# Designing a nanobody against ALG13

The target is UDP-N-acetylglucosamine transferase subunit ALG13 from an unclassified Microbacterium.

Target sequence: MPSVLDEFDAFASEAPEHALRVFVTLGTIRPYRFDALVEGVLSSGVATDSTVWQLGVTSRAGLPGKVFEQMSSAAFDEAVAEADVVVTHAGVGSILALLNAGKFPIVVARRRARGEHVDDHQLQAAALIERTGVGVVAEPHEVTPGLVEHAARMRVLAR

Starting nanobody, numbered sequentially along the chain: QVQLQESGGGLVQAGGSLRLSCAVSGSLSGIVSMGWYRQAPGKQREFVASISRGGRTKYRDSVKGRFTISRDNAKNTVYLQMNSLKPEDTAVYYCNARKLSGGSLAGLDDYWGQGTQVTVSS

Here is the predicted structure of the unmutated complex.
């Protein structure tokens, strides 16, 4: 069966003329934290004062930028529109919203082994991203400045 | 693992046309985008055009309406038709393939050809 992701197509675009703005979104799944992704983004040095974080139940002191537990639909859409790159958990709804907004997402699946979800079901969405090529799948420590730079030079369009 | 070979460059008068070709070989699975970039002396390499797996195209604003990117899947060849050429289009043109990394580190890899010179005289 064709997946809903088959309706999208990715292509290279011009690099932004400004410093890259990153939106990190973990979803709102309770009670599961996604600390590994927050730490991965921090340790790689990609986060700046312009970074927006939507963290759900995950908390971390001292994050640069703006931090939200939850966002209204309007605030979420604005964060997506303003971002050059979105780093997202592998929630299907989040991924679809990003693709519809023309973003080439960096997708990081929550893992049972890290206590990030009840099971590894997000790996299914991650596998679809890899197969369709409408985003890139990464582990938390793989969200590097180089990957962010490459993702910023990609766009997505619906067919 | 991807090899790109450009051809079709040359000298042309302003207002003229050229067609660039890029033959693509090697491991093609995982390529998400093919495209053309250009670099004039003393300037940074700049985006010109791209084409997706599904045939959708994107152009730099200064070439939109004059340049057309296309692909012949049977020949594994990407083209750039350049019409209404201007002296400002003078550059070395590079074919690009952007491919999802297949190794242990997630990423996107760029593959480049060696380039073909386009010179537009007034």
């Amino acid at each position: 069966m064709p997946s809903v992701l088959d309706e999208f197509d990715a292509f290279a675009s011009e690099a932004p003329e400004h410093a890259l703005r990153v939106f990190v979104t973990l979803g709102t799944i309770r009670p599961y934290r996604f600390d590994a992704l927050v730490e991965g983004v921090l340790s790689s040095g990609v986060a700046t004062d312009s970074t927006v974080w939507q963290l759900g139940v995950t908390s971390r002191a001292g994050l640069p930028g703006k931090v939200f537990e939850q966002m209204s639909s309007a605030a979420f859409d604005e964060a997506v529109a303003e971002a050059d790159v979105v780093v997202t958990h592998a929630g299907v709804g989040s991924i679809l919203a990003l693709l519809n907004a023309g973003k080439f997402p960096i997708v990081v699946a929550r893992r049972r082994a890290r206590g990030e979800h009840v099971d590894d079901h997000q790996l299914q969405a991650a596998a679809l991203i890899e197969r369709t090529g409408v985003g890139v799948v990464a582990e938390p420590h793989e969200v590097t400045p180089g990957l962010v730079e490459h993702a910023a030079r990609m766009r997505v369009l619906a067919r | 693992q991807v090899q790109l070979q450009e051809s079709g460059g040359g000298l042309v008068q302003a207002g003229g046309s050229l067609r660039l070709s890029c033959a693509v070989s090697g491991s093609l699975s995982g390529i998400v985008s093919m495209g053309w970039y250009r670099q004039a002396p003393g300037k940074q390499r700049e985006f010109v055009a791209s084409i997706s797996r599904g045939g959708r195209t994107k152009y730099r604003d200064s070439v939109k309406g004059r340049f057309t990117i296309s692909r012949d899947n049977a020949k594994n060849t990407v083209y750039l038709q350049m019409n209404s050429l201007k002296p400002e289009d003078t550059a070395v043109y590079y074919c690009n393939a952007r491919k999802l990394s297949g190794g242990s580190l997630a990423g996107l890899d760029d593959y480049w050809g060696q380039g073909t010179q386009v010179t537009v005289s007034s």

All structures here, and the binding outcomes drawn from them, are computed rather than measured.

## Step 1

What happens with G to W at position 54, in the binder's CDR2?

The design ranks far lower than the start. The G54 backbone hydrogen-bonds to target D9, whereas the variant has no reliable placement, leaving the cause unclear.

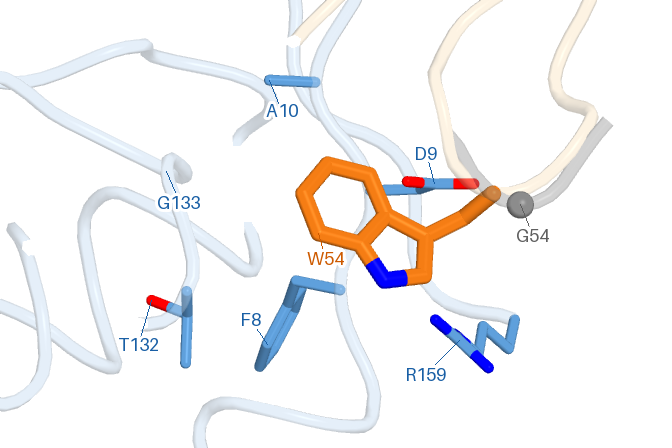
G to W at position 54, overlaid on the earlier pose, with the old residue gray, the new one orange and target residues, including D9 and R159, blue. The close-ups each come from a single predicted structure, whose polar contacts are dashed; the text goes by what most predictions agree on, which may be fewer bonds.

## Step 2

How does L to Y at position 108, in CDR3, fare?

It ranks far lower than the start. Binder L108 rests against target F104 and H150, and its backbone hydrogen-bonds to H150. The variant cannot be placed confidently; tyrosine may be too bulky or polar here.

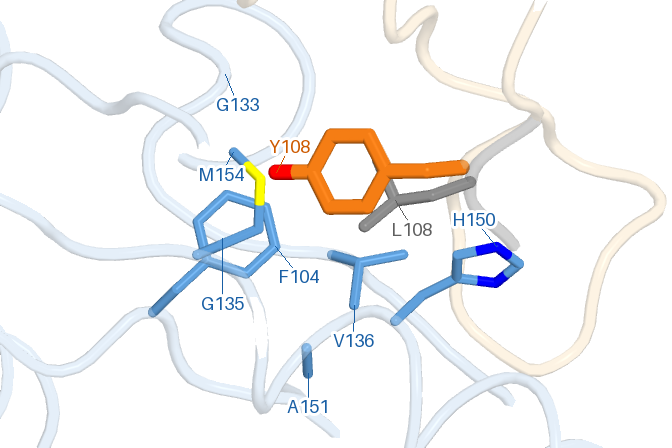
L to Y at position 108, overlaid on the earlier pose near target F104 and H150.

## Step 3

What about G to L at position 54?

This also ranks far lower, so the start stays. With no dependable model, the fate of the backbone bond to target D9 is unknown.

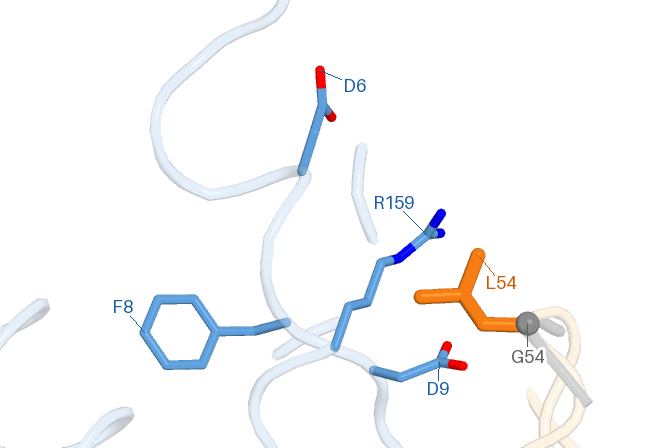
G to L at position 54, overlaid on the earlier pose near target D9 and R159.

## Step 4

What does K to S at position 58, in CDR2, do?

The variant ranks higher and becomes the best design so far. Both residues lie against target F11, so the contacts do not explain the gain. Perhaps a short, neutral side chain sits more easily beside that ring than a long, charged one.

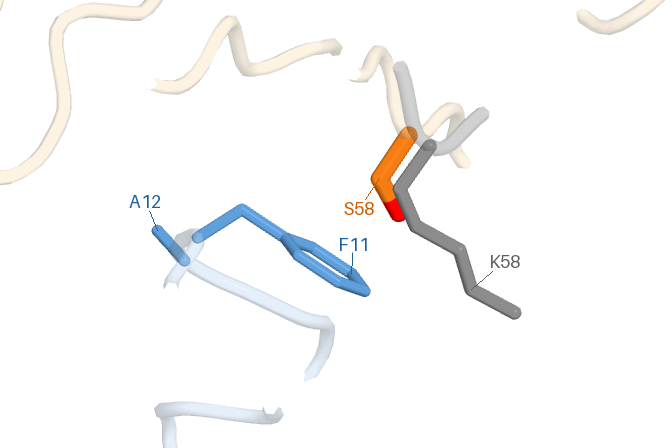
K to S at position 58, with target F11 and A12.

## Step 5

How do R to F at position 98 and D to E at position 109 affect the design?

Together they rank higher, and both CDR3 substitutions are kept. Binder R98 touches target M154 and hydrogen-bonds to the backbone of R153. F98 instead contacts target A12, H150, R153 and M154, plausibly filling the site without bringing positive charge near R153.

Binder E109 grazes target H150, where D109 has no steady contact. Binder Y37 also gains a hydrogen bond to target R153, and binder L100 reaches target G133. This step alone cannot divide the credit.

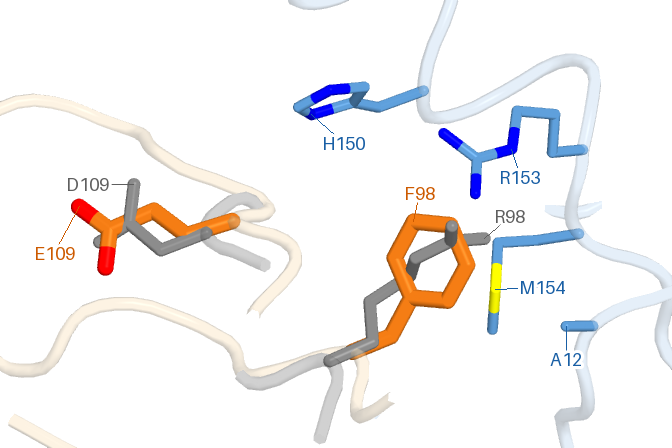
R to F at position 98 and D to E at position 109, with target A12, H150, R153 and M154.

## Step 6

What follows from S to L at position 33, in CDR1, with S to R at position 52, in CDR2?

The pair ranks far lower than the best design so far. Binder S33 touches target F11 and hydrogen-bonds to the A12 backbone, while binder S52 bonds to target D9. No trustworthy pose emerges; either larger residue could disrupt these short-range bonds.

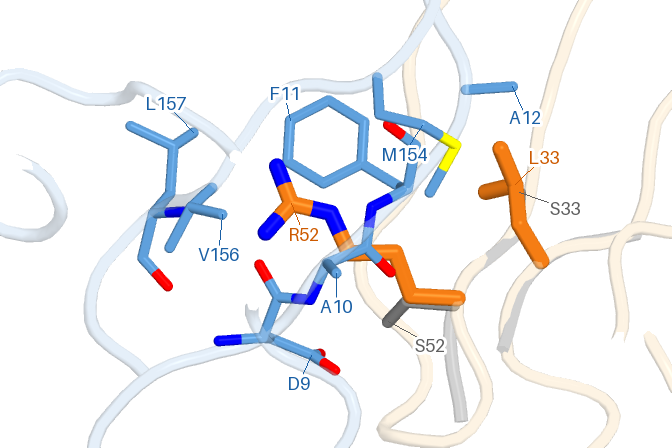
S to L at position 33 and S to R at position 52, overlaid on the earlier pose near target D9, F11 and A12.

## Step 7

Where does F to R at position 98 leave the design?

It ranks lower, so F98 stays. Arginine regains its bond to the target R153 backbone and keeps M154, but gives up A12 and H150. Binder Y37 and D110 lose their hydrogen bond and salt bridge to target R153, and binder L100 leaves target G133. Because E109 remains, this reversal isolates the advantage of phenylalanine.

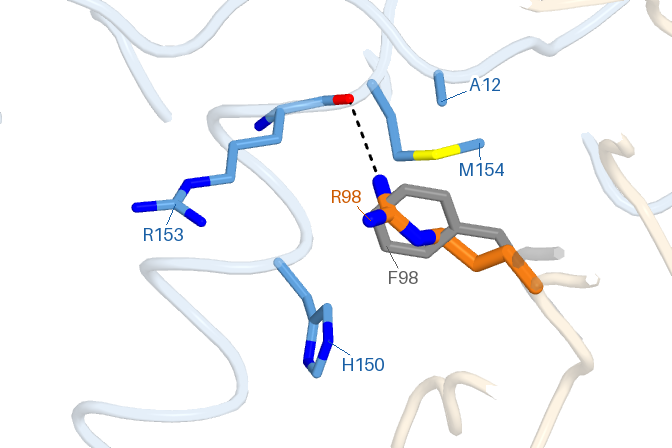
F to R at position 98, with target A12, H150, R153 and M154.

## Step 8

What is the effect of R to G at position 56, in CDR2?

The ranking is about level, and R56 is retained. Arginine lies along target F11 and L157 and hydrogen-bonds to the A158 backbone, while glycine only brushes target D9. The contacts do not explain why losing them costs so little.

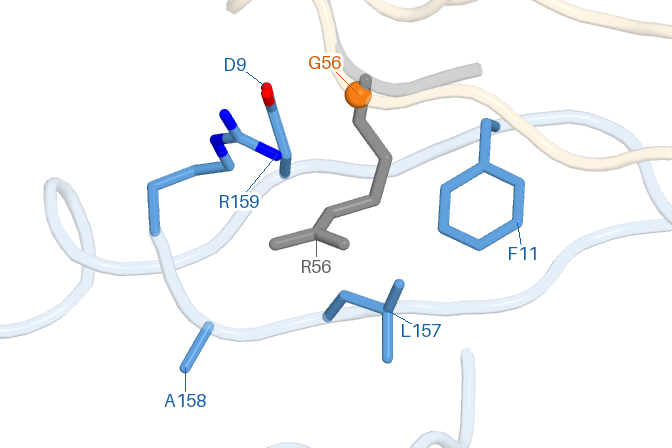
R to G at position 56, with target D9, F11, L157 and A158.

## Step 9

What comes of G to W at position 54 with D to A at position 110, in CDR3?

This combination ranks higher and is carried forward. Binder W54 trades the backbone bond to target D9 for packing against D9 and R159. Binder A110 touches target H150 in place of a salt bridge to R153. Hydrogen bonds from binder Y37 to target R153 and binder A106 to target E142 disappear.

W54 alone ranks far lower in step 1, so its effect seems to depend on context, whether A110 or the substitutions kept earlier.

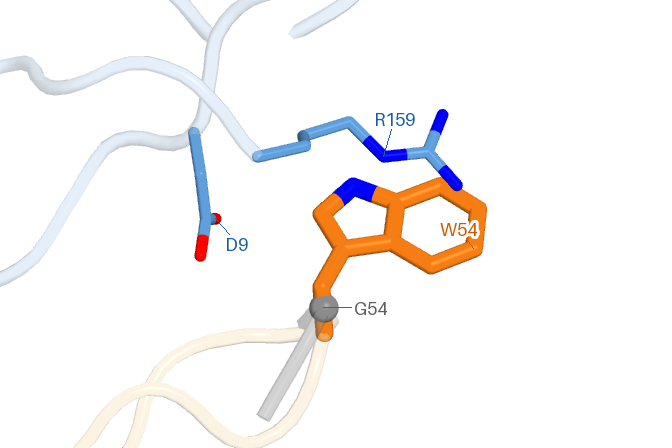
G to W at position 54, with target D9 and R159.

## Step 10

How does the design respond to S to W at position 33?

It ranks far lower, with no reliable pose. Serine fits against target F11 while bonding to the A12 backbone, and tryptophan probably needs more room than this spot offers.

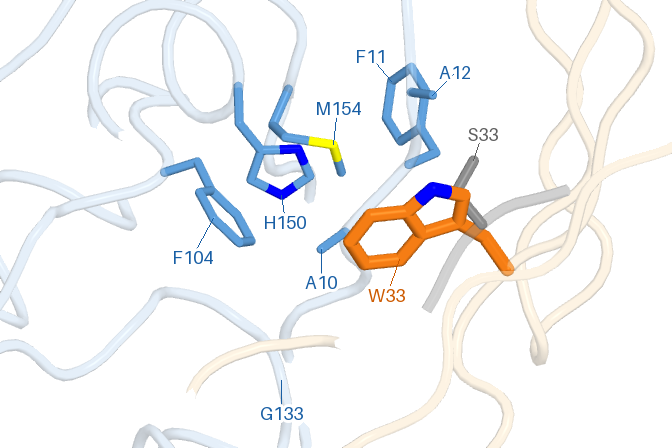
S to W at position 33, with target F11 and A12.

## Step 11

What about R to L at position 56 with L to F at position 108?

The result ranks far lower and is set aside. In the best design so far, R56 adds a salt bridge with target D9 to its earlier contacts, and L108 nestles against target F104, V136 and H150. The variant's placement is uncertain. Steps 2 and 8 cast suspicion on the ring at 108, though neither substitution is isolated.

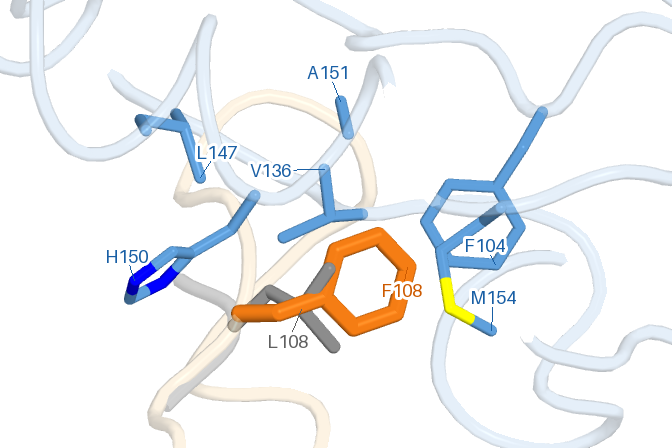
L to F at position 108, overlaid on the earlier pose near target F104, V136 and H150.

## Step 12

How do S to R at position 52 and G to M at position 107, in CDR3, fare?

They rank far lower and yield no convincing complex. Binder S52 hydrogen-bonds to target D9, and binder G107 skims target V136 and V137. Arginine could pair with D9 in principle, but added bulk at either position may prevent a fit.

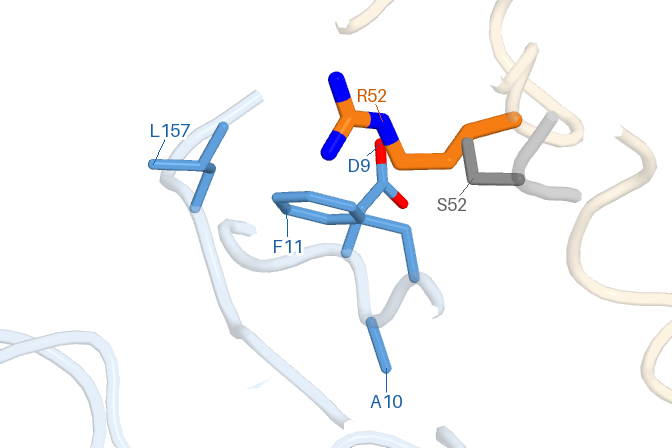
S to R at position 52, with target D9 and F11.

## Step 13

What happens with W to D at position 54 and S to V at position 58?

The design ranks far lower and cannot be positioned reliably. Aspartate replaces a ring lying against target D9 and R159 with a charge that D9 may repel. Branched valine might also fit beside target F11 less easily than serine.

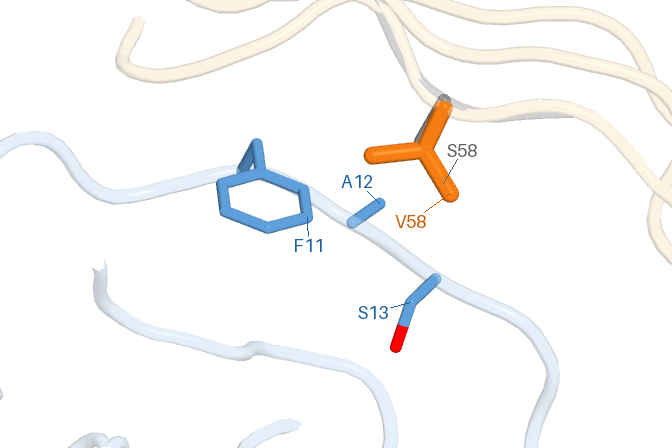
S to V at position 58, overlaid on the earlier pose near target F11, A12 and S13.

## Step 14

Where do W to F at position 54 and L to T at position 108 place the design?

It ranks far lower than the best design so far. Binder F54 still meets target D9 and R159, but T108 holds none of leucine's contacts. Binder F98 loses target M154, and binder L100 loses target V136. Target E14 now touches binder R60 and lies near the like charge of binder D61. Small, polar threonine is the likelier cause, although it is not tested alone.

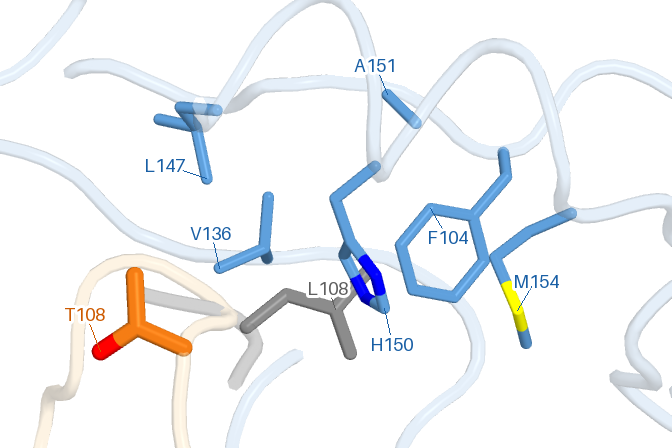
L to T at position 108, with target F104, V136 and H150.

## Step 15

What results from S to L at position 52 with L to F at position 100, in CDR3?

This pair ranks far lower and is not kept. Leucine cannot reproduce serine's hydrogen bond to target D9, and phenylalanine may crowd target G133 and V136, where binder L100 sits. Without a dependable pose, either could be responsible.

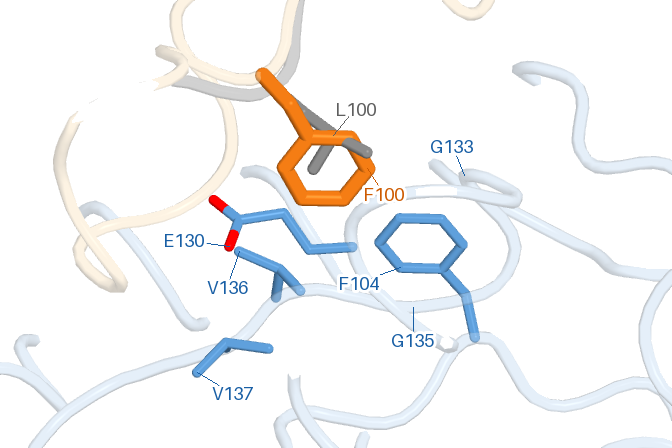
L to F at position 100, overlaid on the earlier pose near target G133 and V136.

## What the target favors

The best design overall comes from step 9 and carries W54, S58, F98, E109 and A110. It ranks far higher than the start, with a confidently predicted interface.

Final sequence: QVQLQESGGGLVQAGGSLRLSCAVSGSLSGIVSMGWYRQAPGKQREFVASISRWGRTSYRDSVKGRFTISRDNAKNTVYLQMNSLKPEDTAVYYCNAFKLSGGSLAGLEAYWGQGTQVTVSS

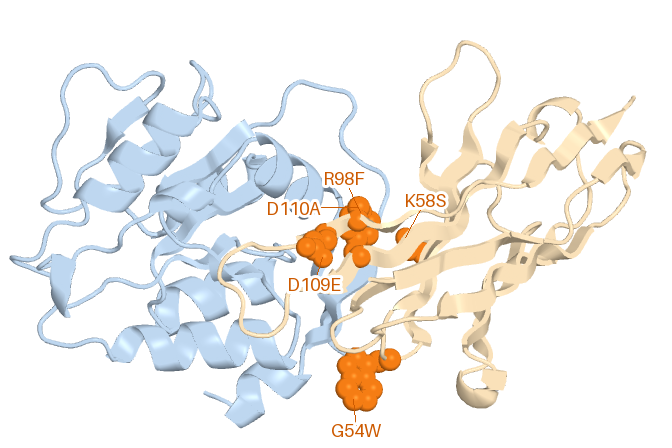
The final complex, with the target pale blue, the binder pale orange and side chains that differ from the start as orange spheres.

Along target D9 to E14, the predictions favor small polar binder residues: S33 and S50 bond to the A12 backbone, S52 bonds to D9, and S58 sits beside F11. In the binder's framework, F47 covers target A12 to E14, and R60 pairs with E14. Binder W54 lies against target D9 and R159 but is favored only alongside other substitutions, while R56 appears dispensable where tested alone.

In CDR3, the predictions favor nonpolar side chains: F98 against target H150, R153 and M154, L100 against G133 and V136, and L108 against F104, V136 and H150. They disfavor arginine at binder position 98, bulk at 33 and the tested replacements of L108. Larger residues at 52 also look unfavorable, though that evidence comes only from paired substitutions.